Mutational analysis of a minibinder against a Synechococcales chorismate mutase domain-containing protein

The target, a chorismate mutase domain-containing protein from Synechococcales, is represented by this sequence: MNDGPADSLLGSLCREMGKLLSRRRQIATQLTRCRDAGLIRRLQGELQRMAVRQAEVHAVGLALRRAPGLDPFSVAFLVELSRRHSLA

The starting design is a 76-residue minibinder: MKEIQELGKEYLKTGDEKVLEKLARLIAADDEPIDVRMFFFELYQEFKSSGELTPKILAGHKRIVAFTFSVIEANS

Predicted structure:
């Protein structure tokens, strides 16, 4: 169990990113099949909100990397998991 | 992936936290399905929660961690 506040935050953020990335893949698949303009608009809006959240989590991960005493595996995992590979 | 297995073996030999960080980055990388990446993460958390995951304590769990990574790599 992650008992410290910072360790609990690391775990929660990693799991949030996992759910976010899984949903992003599901939405991408739905968009290739969907013809309903209303649903397409809602799904694209969700993708945009998820991109904003991913950037926020990455920034938090970078900040946590500077903090002493945190689990180095979880911090490195979070930073890499939240990285946007296709950002311009 | 073969690189993950080699780093796992190196971590089991040395206990080096920098090797552990490299492992984490490779496991989290976007070249595996998210379910595989999160499976590794949850296995790590489970082993961590069974005792403290410091370099010394993690040495006691090295074989299980490297074995788990090897099994997932072999099945990808």
């Amino acid at each position: 169990m992650n008992d410290g506040p910072a360790d609990s935050l690391l775990g929660s953020l990693c799991r949030e990113m996992g759910k976010l990335l899984s949903r992003r893949r599901q939405i991408a698949t739905q968009l290739t099949r969907c013809r309903d303009a209303g649903l397409i608009r809602r799904l694209q809006g969700e993708l945009q909100r998820m991109a904003v959240r991913q950037a926020e989590v990455h920034a938090v991960g970078l900040a946590l990397r500077r903090a002493p005493g945190l689990d180095p595996f979880s911090v490195a995992f979070l930073v890499e998991l939240s990285r946007r590979h296709s950002l311009a | 992936m073969k690189e993950i297995q080699e780093l796992g073996k190196e971590y089991l030999k040395t206990g080096d936290e920098k090797v552990l960080e490299k492992l984490a980055r490779l496991i989290a990388a976007d070249d595996e399905p998210i379910d595989v990446r999160m499976f590794f993460f949850e296995l790590y958390q489970e082993f961590k929660s069974s005792g403290e995951l410091t370099p010394k304590i993690l040495a006691g769990h090295k074989r299980i961690v490297a074995f788990t990574f090897s099994v997932i790599e072999a099945n990808s």

The site is a largely helical surface where target F73 and F77 form a hydrophobic patch, bordered by the charged residues R15, D71 and E80. The starting binder covers it with helices 2 and 3. All structures and outcomes here come from computation, not from measurement. Each trial mutates the best design so far, called the parent, and is compared with it.

In trial 1, A24V is predicted to strongly disfavor binding when applied to the parent. Binder A24, in helix 2, lies against target F73, A76 and F77, and the valine variant cannot be placed reliably on the target. A branched side chain may crowd this close approach, and valine also suits a helix less well than alanine.

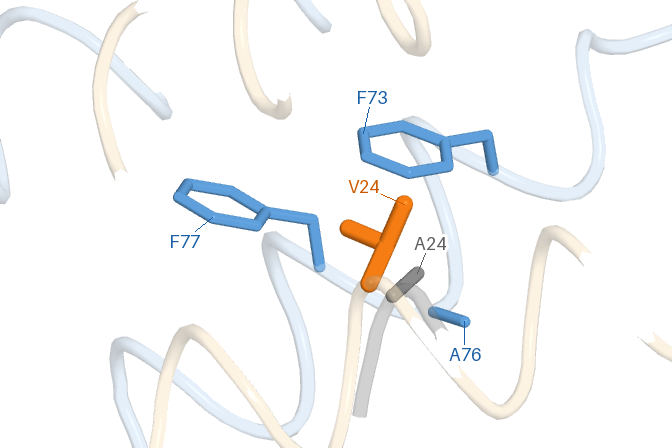
A24V laid onto the parent's pose, with the old side chain in gray, the new one in orange and target F73, A76 and F77 in blue. Only one of the repeated predictions is pictured each time, with dashes for its possible hydrogen bonds; a bond that most other predictions lack is treated as absent in the text.

In trial 2, the expected effect of E42W is to weaken binding greatly. Binder E42, in helix 3, forms a salt bridge with target R15. Tryptophan replaces that complementary charge with a bulky neutral ring, which may be why no dependable complex emerges.

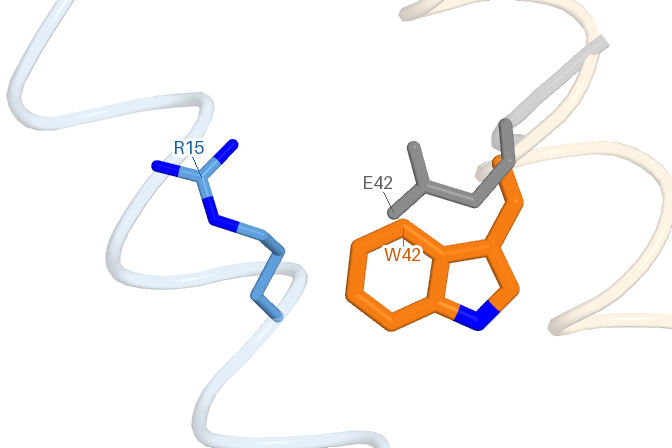
E42W beside target R15.

Relative to the parent, E21D in trial 3 is predicted to bind far worse. Binder E21, in helix 2, rests on target P72, whereas the variant's position is uncertain. Aspartate keeps the charge, so its shorter reach or lower helix propensity is the more plausible cause.

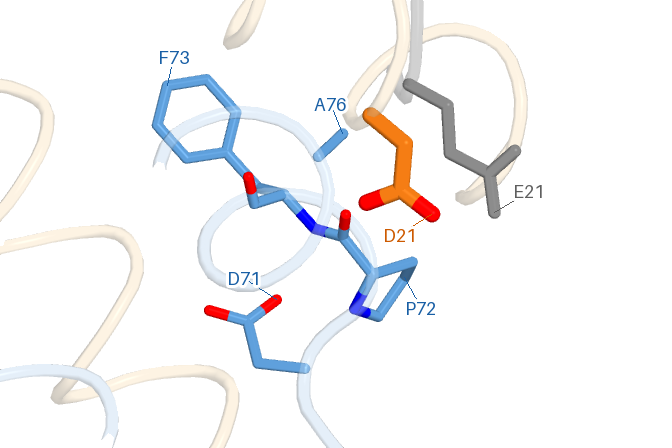
E21D laid onto the parent's pose, with target D71, P72, F73 and A76.

The binder with E21F, in trial 4, is a much weaker predicted hit than the parent. A large nonpolar ring might seem suited to target P72, but the model finds no convincing arrangement. Neither charge nor bulk alone appears to replace the glutamate, and its modest contact does not explain losses this large.

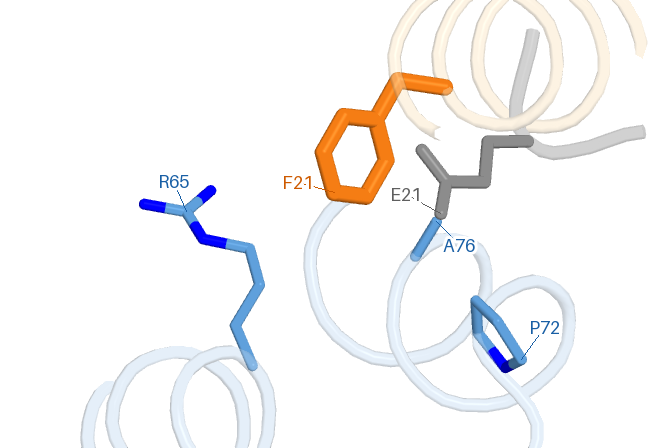
E21F near target R65, P72 and A76.

Trial 5 tests M38I+K48N, and the computed verdict is a large loss. In helix 3 of the parent, M38 lies across target R15, G18 and F77, while K48 pairs with target D71 and hydrogen-bonds to target N2. The variant has no well-defined placement. Isoleucine is less adaptable than methionine and asparagine lacks lysine's charge and reach, so either could be responsible.

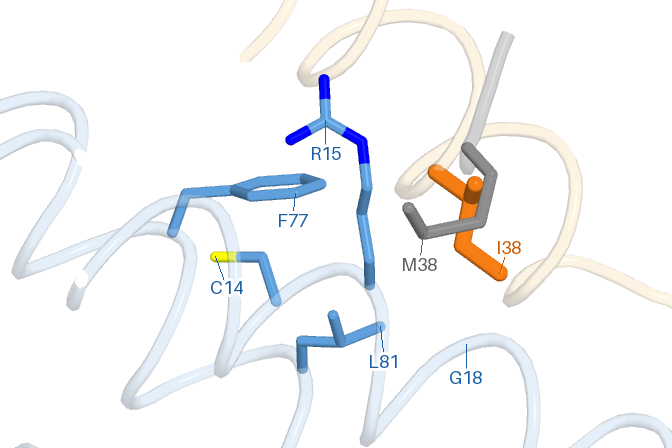
M38I among target C14, R15, G18, F77 and L81.

In trial 6, Y44T is predicted to impair binding severely. Binder Y44, in helix 3, hydrogen-bonds to target D71 and sits against both D71 and F73. Threonine retains a hydroxyl but is probably too short to do either job, and the modelled complex becomes unreliable.

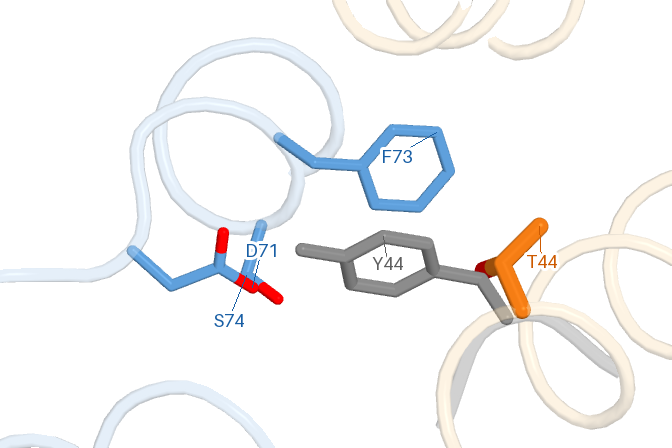
Y44T with target D71, F73 and S74.

Applied to the parent in trial 7, E42Q strongly disfavors predicted binding. Glutamine is close to glutamate in shape but cannot form the salt bridge with target R15, and no credible docking results. Together with E42W, this suggests that the negative charge is what matters at binder position 42.

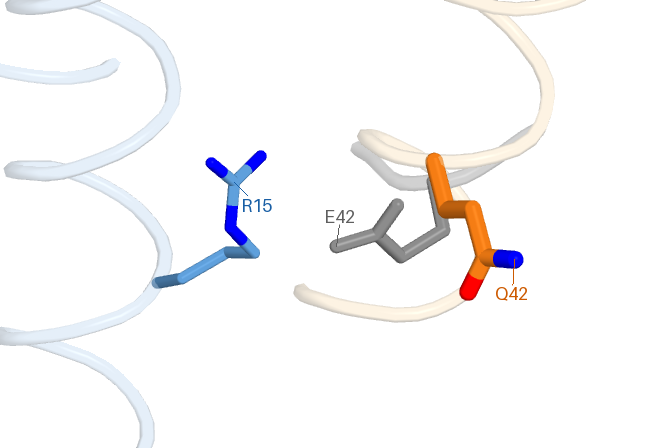
E42Q beside target R15.

In trial 8, the modelled effect of L20I+A28G is much weaker binding. Both positions are in binder helix 2, where L20 meets target F73 and A28 meets target F77, E80 and L81. The variant's contacts cannot be assigned with confidence. Glycine removes a packing methyl group and both substitutions may loosen the helix, but their effects are not separated.

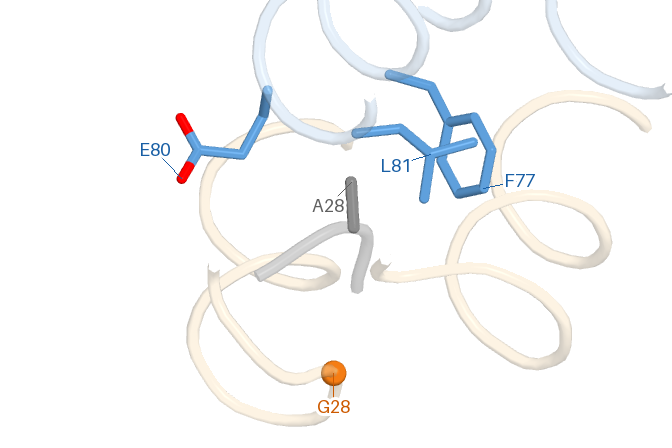
A28G laid onto the parent's pose, with target F77, E80 and L81.

Relative to the parent, A24Y+A28W in trial 9 is expected to bind far worse. The two binder alanines let helix 2 lie close to target F73, A76, F77, E80 and L81. With aromatic rings in their place the binder finds no clear seat, plausibly because one or both rings do not fit.

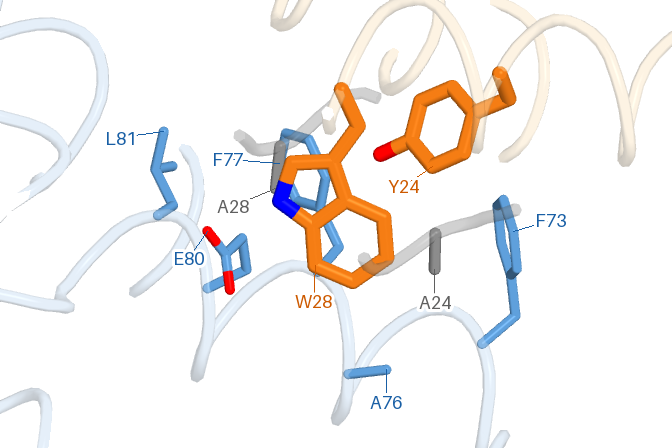
A24Y and A28W with target F73, A76, F77, E80 and L81.

The binder with R25K+F41A, in trial 10, is a far weaker computed hit than the parent. Binder R25, in helix 2, only grazes target A76 and E80, whereas F41, in helix 3, presses against target C14, R15 and F77. The variant yields no trustworthy complex. Removal of the ring is the more obvious suspect, although the trial does not isolate it.

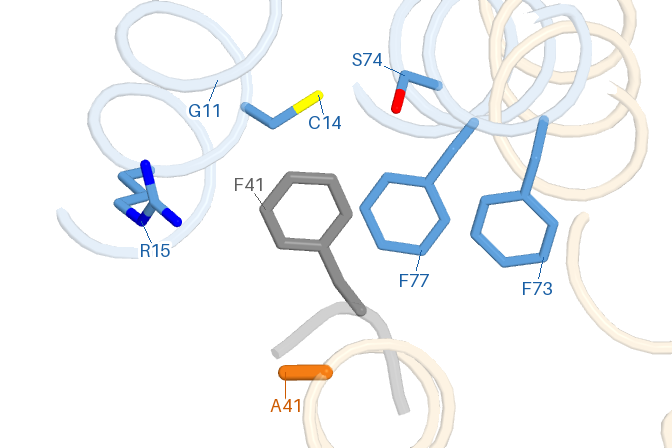
F41A laid onto the parent's pose, with target G11, C14, R15, F73, S74 and F77.

Trial 11 tests D30S, and the computed verdict is a gain. Binder position 30 lies in the loop between helices 2 and 3, and neither residue makes a lasting contact with the target. Elsewhere, binder E21 loses its contact with target P72. The contacts do not explain the improvement, though an effect on the loop's shape or charge is possible. D30S is carried forward in the new parent.

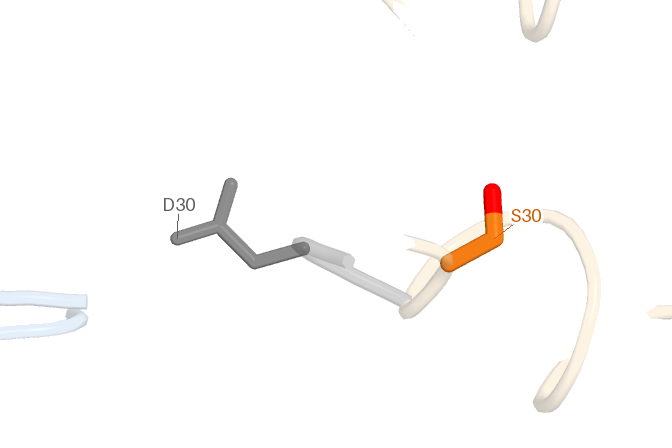
D30S with the old binder laid onto the new pose and no target residue near enough to draw.

In trial 12, R25L is predicted to impair binding greatly. Where binder R25 only brushes target A76 and E80, leucine settles against target F73, A76 and F77, and binder E21 also reaches F73. However, binder L20 leaves target F73, and binder A28 leaves target E80 and L81. The new hydrophobic contacts seem to come at the expense of packing elsewhere along helix 2.

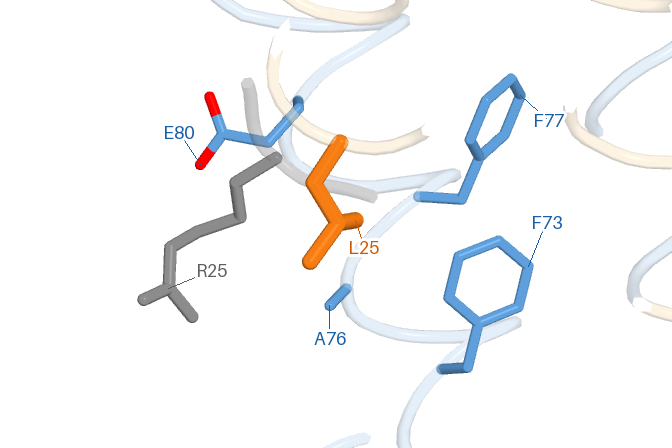
R25L with target F73, A76, F77 and E80.

Applied to the parent in trial 13, F41W is roughly neutral for predicted binding. Tryptophan keeps the phenylalanine's contacts with target C14, R15 and F77, adds G11 and F73, and hydrogen-bonds to target S74. Meanwhile, binder M38 loses touch with target R15. The position appears to accept a larger aromatic ring without net benefit, and the parent keeps F41.

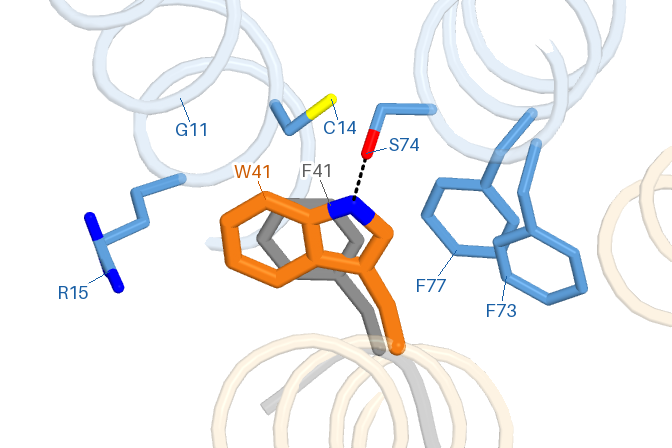
F41W among target G11, C14, R15, F73, S74 and F77.

In trial 14, the expected effect of I34Y+Q45E is to weaken binding sharply. In helix 3 of the parent, I34 fits against target G18, L21, S22 and L81, and Q45 hydrogen-bonds to target S74. The variant's binding mode is unresolved. Tyrosine may be too large for its place, or the added negative charge may be unwelcome.

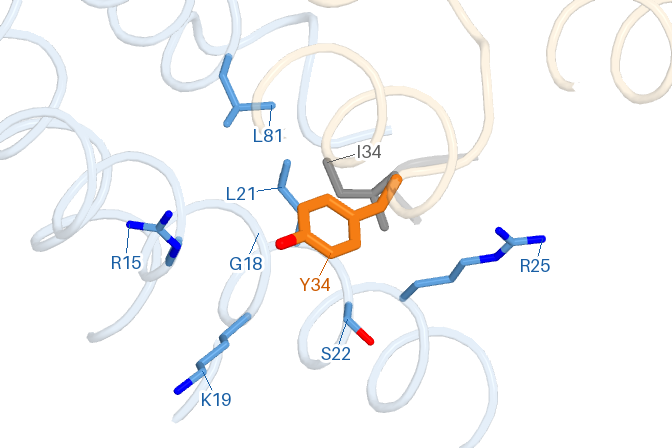
I34Y with target R15, G18, K19, L21, S22, R25 and L81.

Relative to the parent, A28F+K48T in trial 15 is predicted to bind much worse. Phenylalanine adds bulk where binder A28 approaches target F77, E80 and L81, and threonine cannot reproduce the salt bridge from binder K48 to target D71. No reliable structure is obtained. Crowding and lost charge pairing are both plausible, but neither position is changed alone.

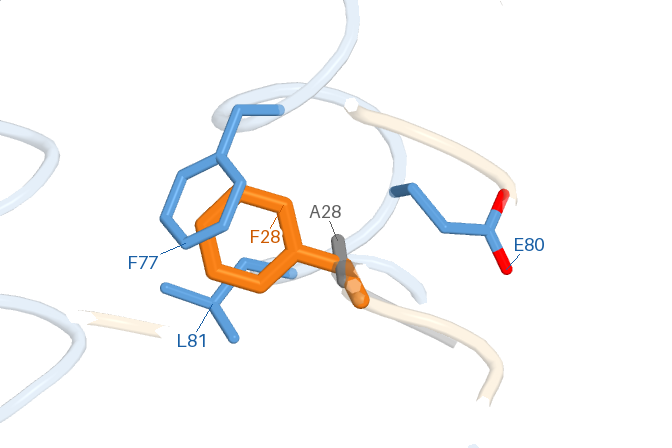
A28F laid onto the parent's pose, with target F77, E80 and L81.

The binder with R37A+Y44H, in trial 16, is a much stronger predicted hit than the parent. In helix 3, the long, charged R37 only skims target F77 and L81, whereas alanine packs directly against F77. Histidine keeps the tyrosine's hydrogen bond to target D71 and its contact with F73, though it no longer packs against D71.

The binder also shifts on the target. In helix 2, L20 and A24 leave target F73 and A28 leaves target F77. In exchange, L58 and H61 of helix 4 meet target F73, and binder K48 gains a salt bridge with target D7. Removing the arginine may let the binder settle differently over the aromatic patch, but this trial alone cannot divide the credit. Both mutations are carried forward with D30S.

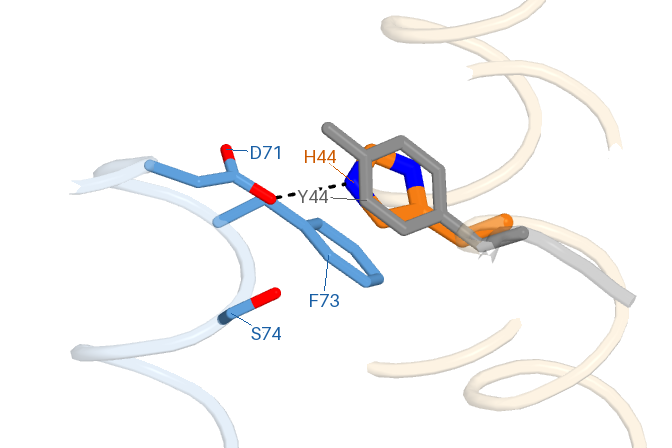
Y44H with target D71, F73 and S74.

Trial 17 tests Q45E, and the computed verdict is neutral. Binder Q45 hydrogen-bonds to target S74, while glutamate instead puts a negative charge near target D71. The exchange looks unfavorable, so the contacts do not explain why it is tolerated. It hints that I34Y drives the loss in trial 14, although the parent and pose now differ. Q45 is retained.

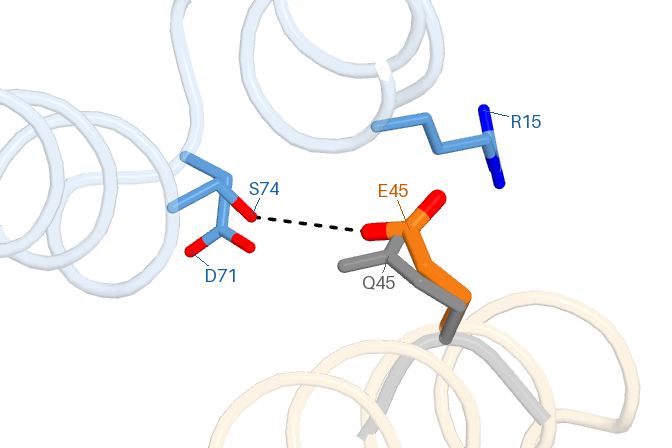
Q45E with target R15, D71 and S74.

In trial 18, the reversion A37R is predicted to impair binding heavily. The alanine's packing against target F77 gives way to glancing contact with F77 and L81, and the binder shifts again. Binder L20, A24 and A28 regain their contacts with the aromatic patch, L58 and H61 leave target F73, and binder F41 leaves target S74. Because H44 is still present, this isolates A37 as necessary for the parent's pose and predicted advantage. Whether H44 adds anything remains open.

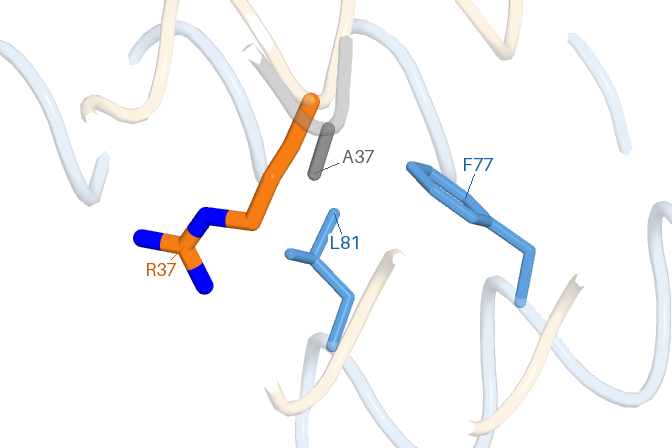
A37R beside target F77 and L81.

Applied to the parent in trial 19, F69D+S76L is expected to disfavor binding. Binder F69, in helix 4, covers target F77, E80 and L81, while aspartate touches only E80 and brings like charges together. At the binder's C-terminus, both serine and leucine contact target H85. Binder I34 also gains a contact with target G18. Lost aromatic packing and repulsion at position 69 are the likelier explanation, but the mutations are not tested separately.

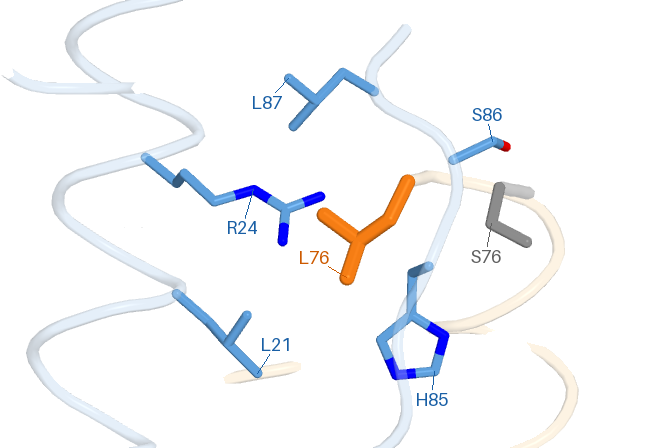
S76L with target L21, R24, H85, S86 and L87.

The best design overall is D30S+R37A+Y44H, from trial 16, which has a confidently modelled interface and is predicted to bind far better than the start: MKEIQELGKEYLKTGDEKVLEKLARLIAASDEPIDVAMFFFELHQEFKSSGELTPKILAGHKRIVAFTFSVIEANS

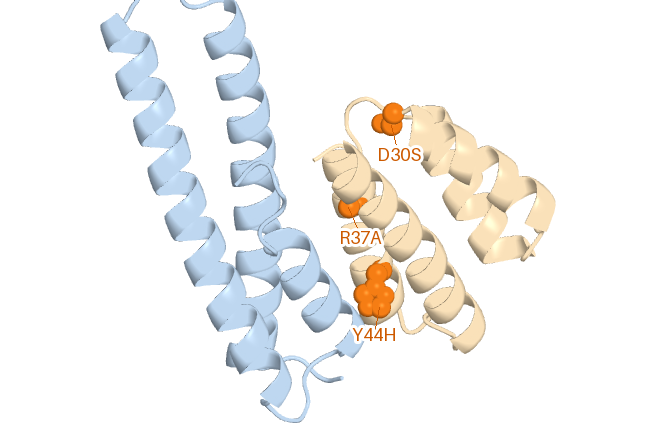
The final complex, with the target in pale blue, the binder in pale orange and the side chains that differ from the start as orange spheres.

The predictions favor a binder that covers target F73 and F77 with helices 3 and 4. Target F77 is met by nonpolar side chains from binder A37, M38, F41, V65 and F69, and target F73 by binder H44, L58, H61, K62 and V65. The clearest preference is for a small residue, alanine rather than arginine, at binder position 37. Position 41 accepts phenylalanine or tryptophan, and position 44 suits a ring that can hydrogen-bond to target D71. Toward the edges, binder I34 rests on target L21, and binder I72 and S76 on target H85.

Around this core, the predictions favor complementary charges: binder E42 with target R15, binder K48 with target D7 and D71, and binder E73 with target R83. Of these, only E42 is probed by single mutations, and only in the starting design. The hydrogen bond from binder Q45 appears dispensable, and serine is preferred to aspartate at loop position 30 despite having no steady contact.

The changes to avoid are neutralizing binder E42, shortening position 44 to threonine and restoring arginine at 37. Paired mutations also suggest, less firmly, avoiding alanine at 41, tyrosine at 34 and an acid at 69. Added hydrophobic bulk in helix 2 fares poorly wherever it is tried, and extra contacts at one position do not by themselves improve predicted binding.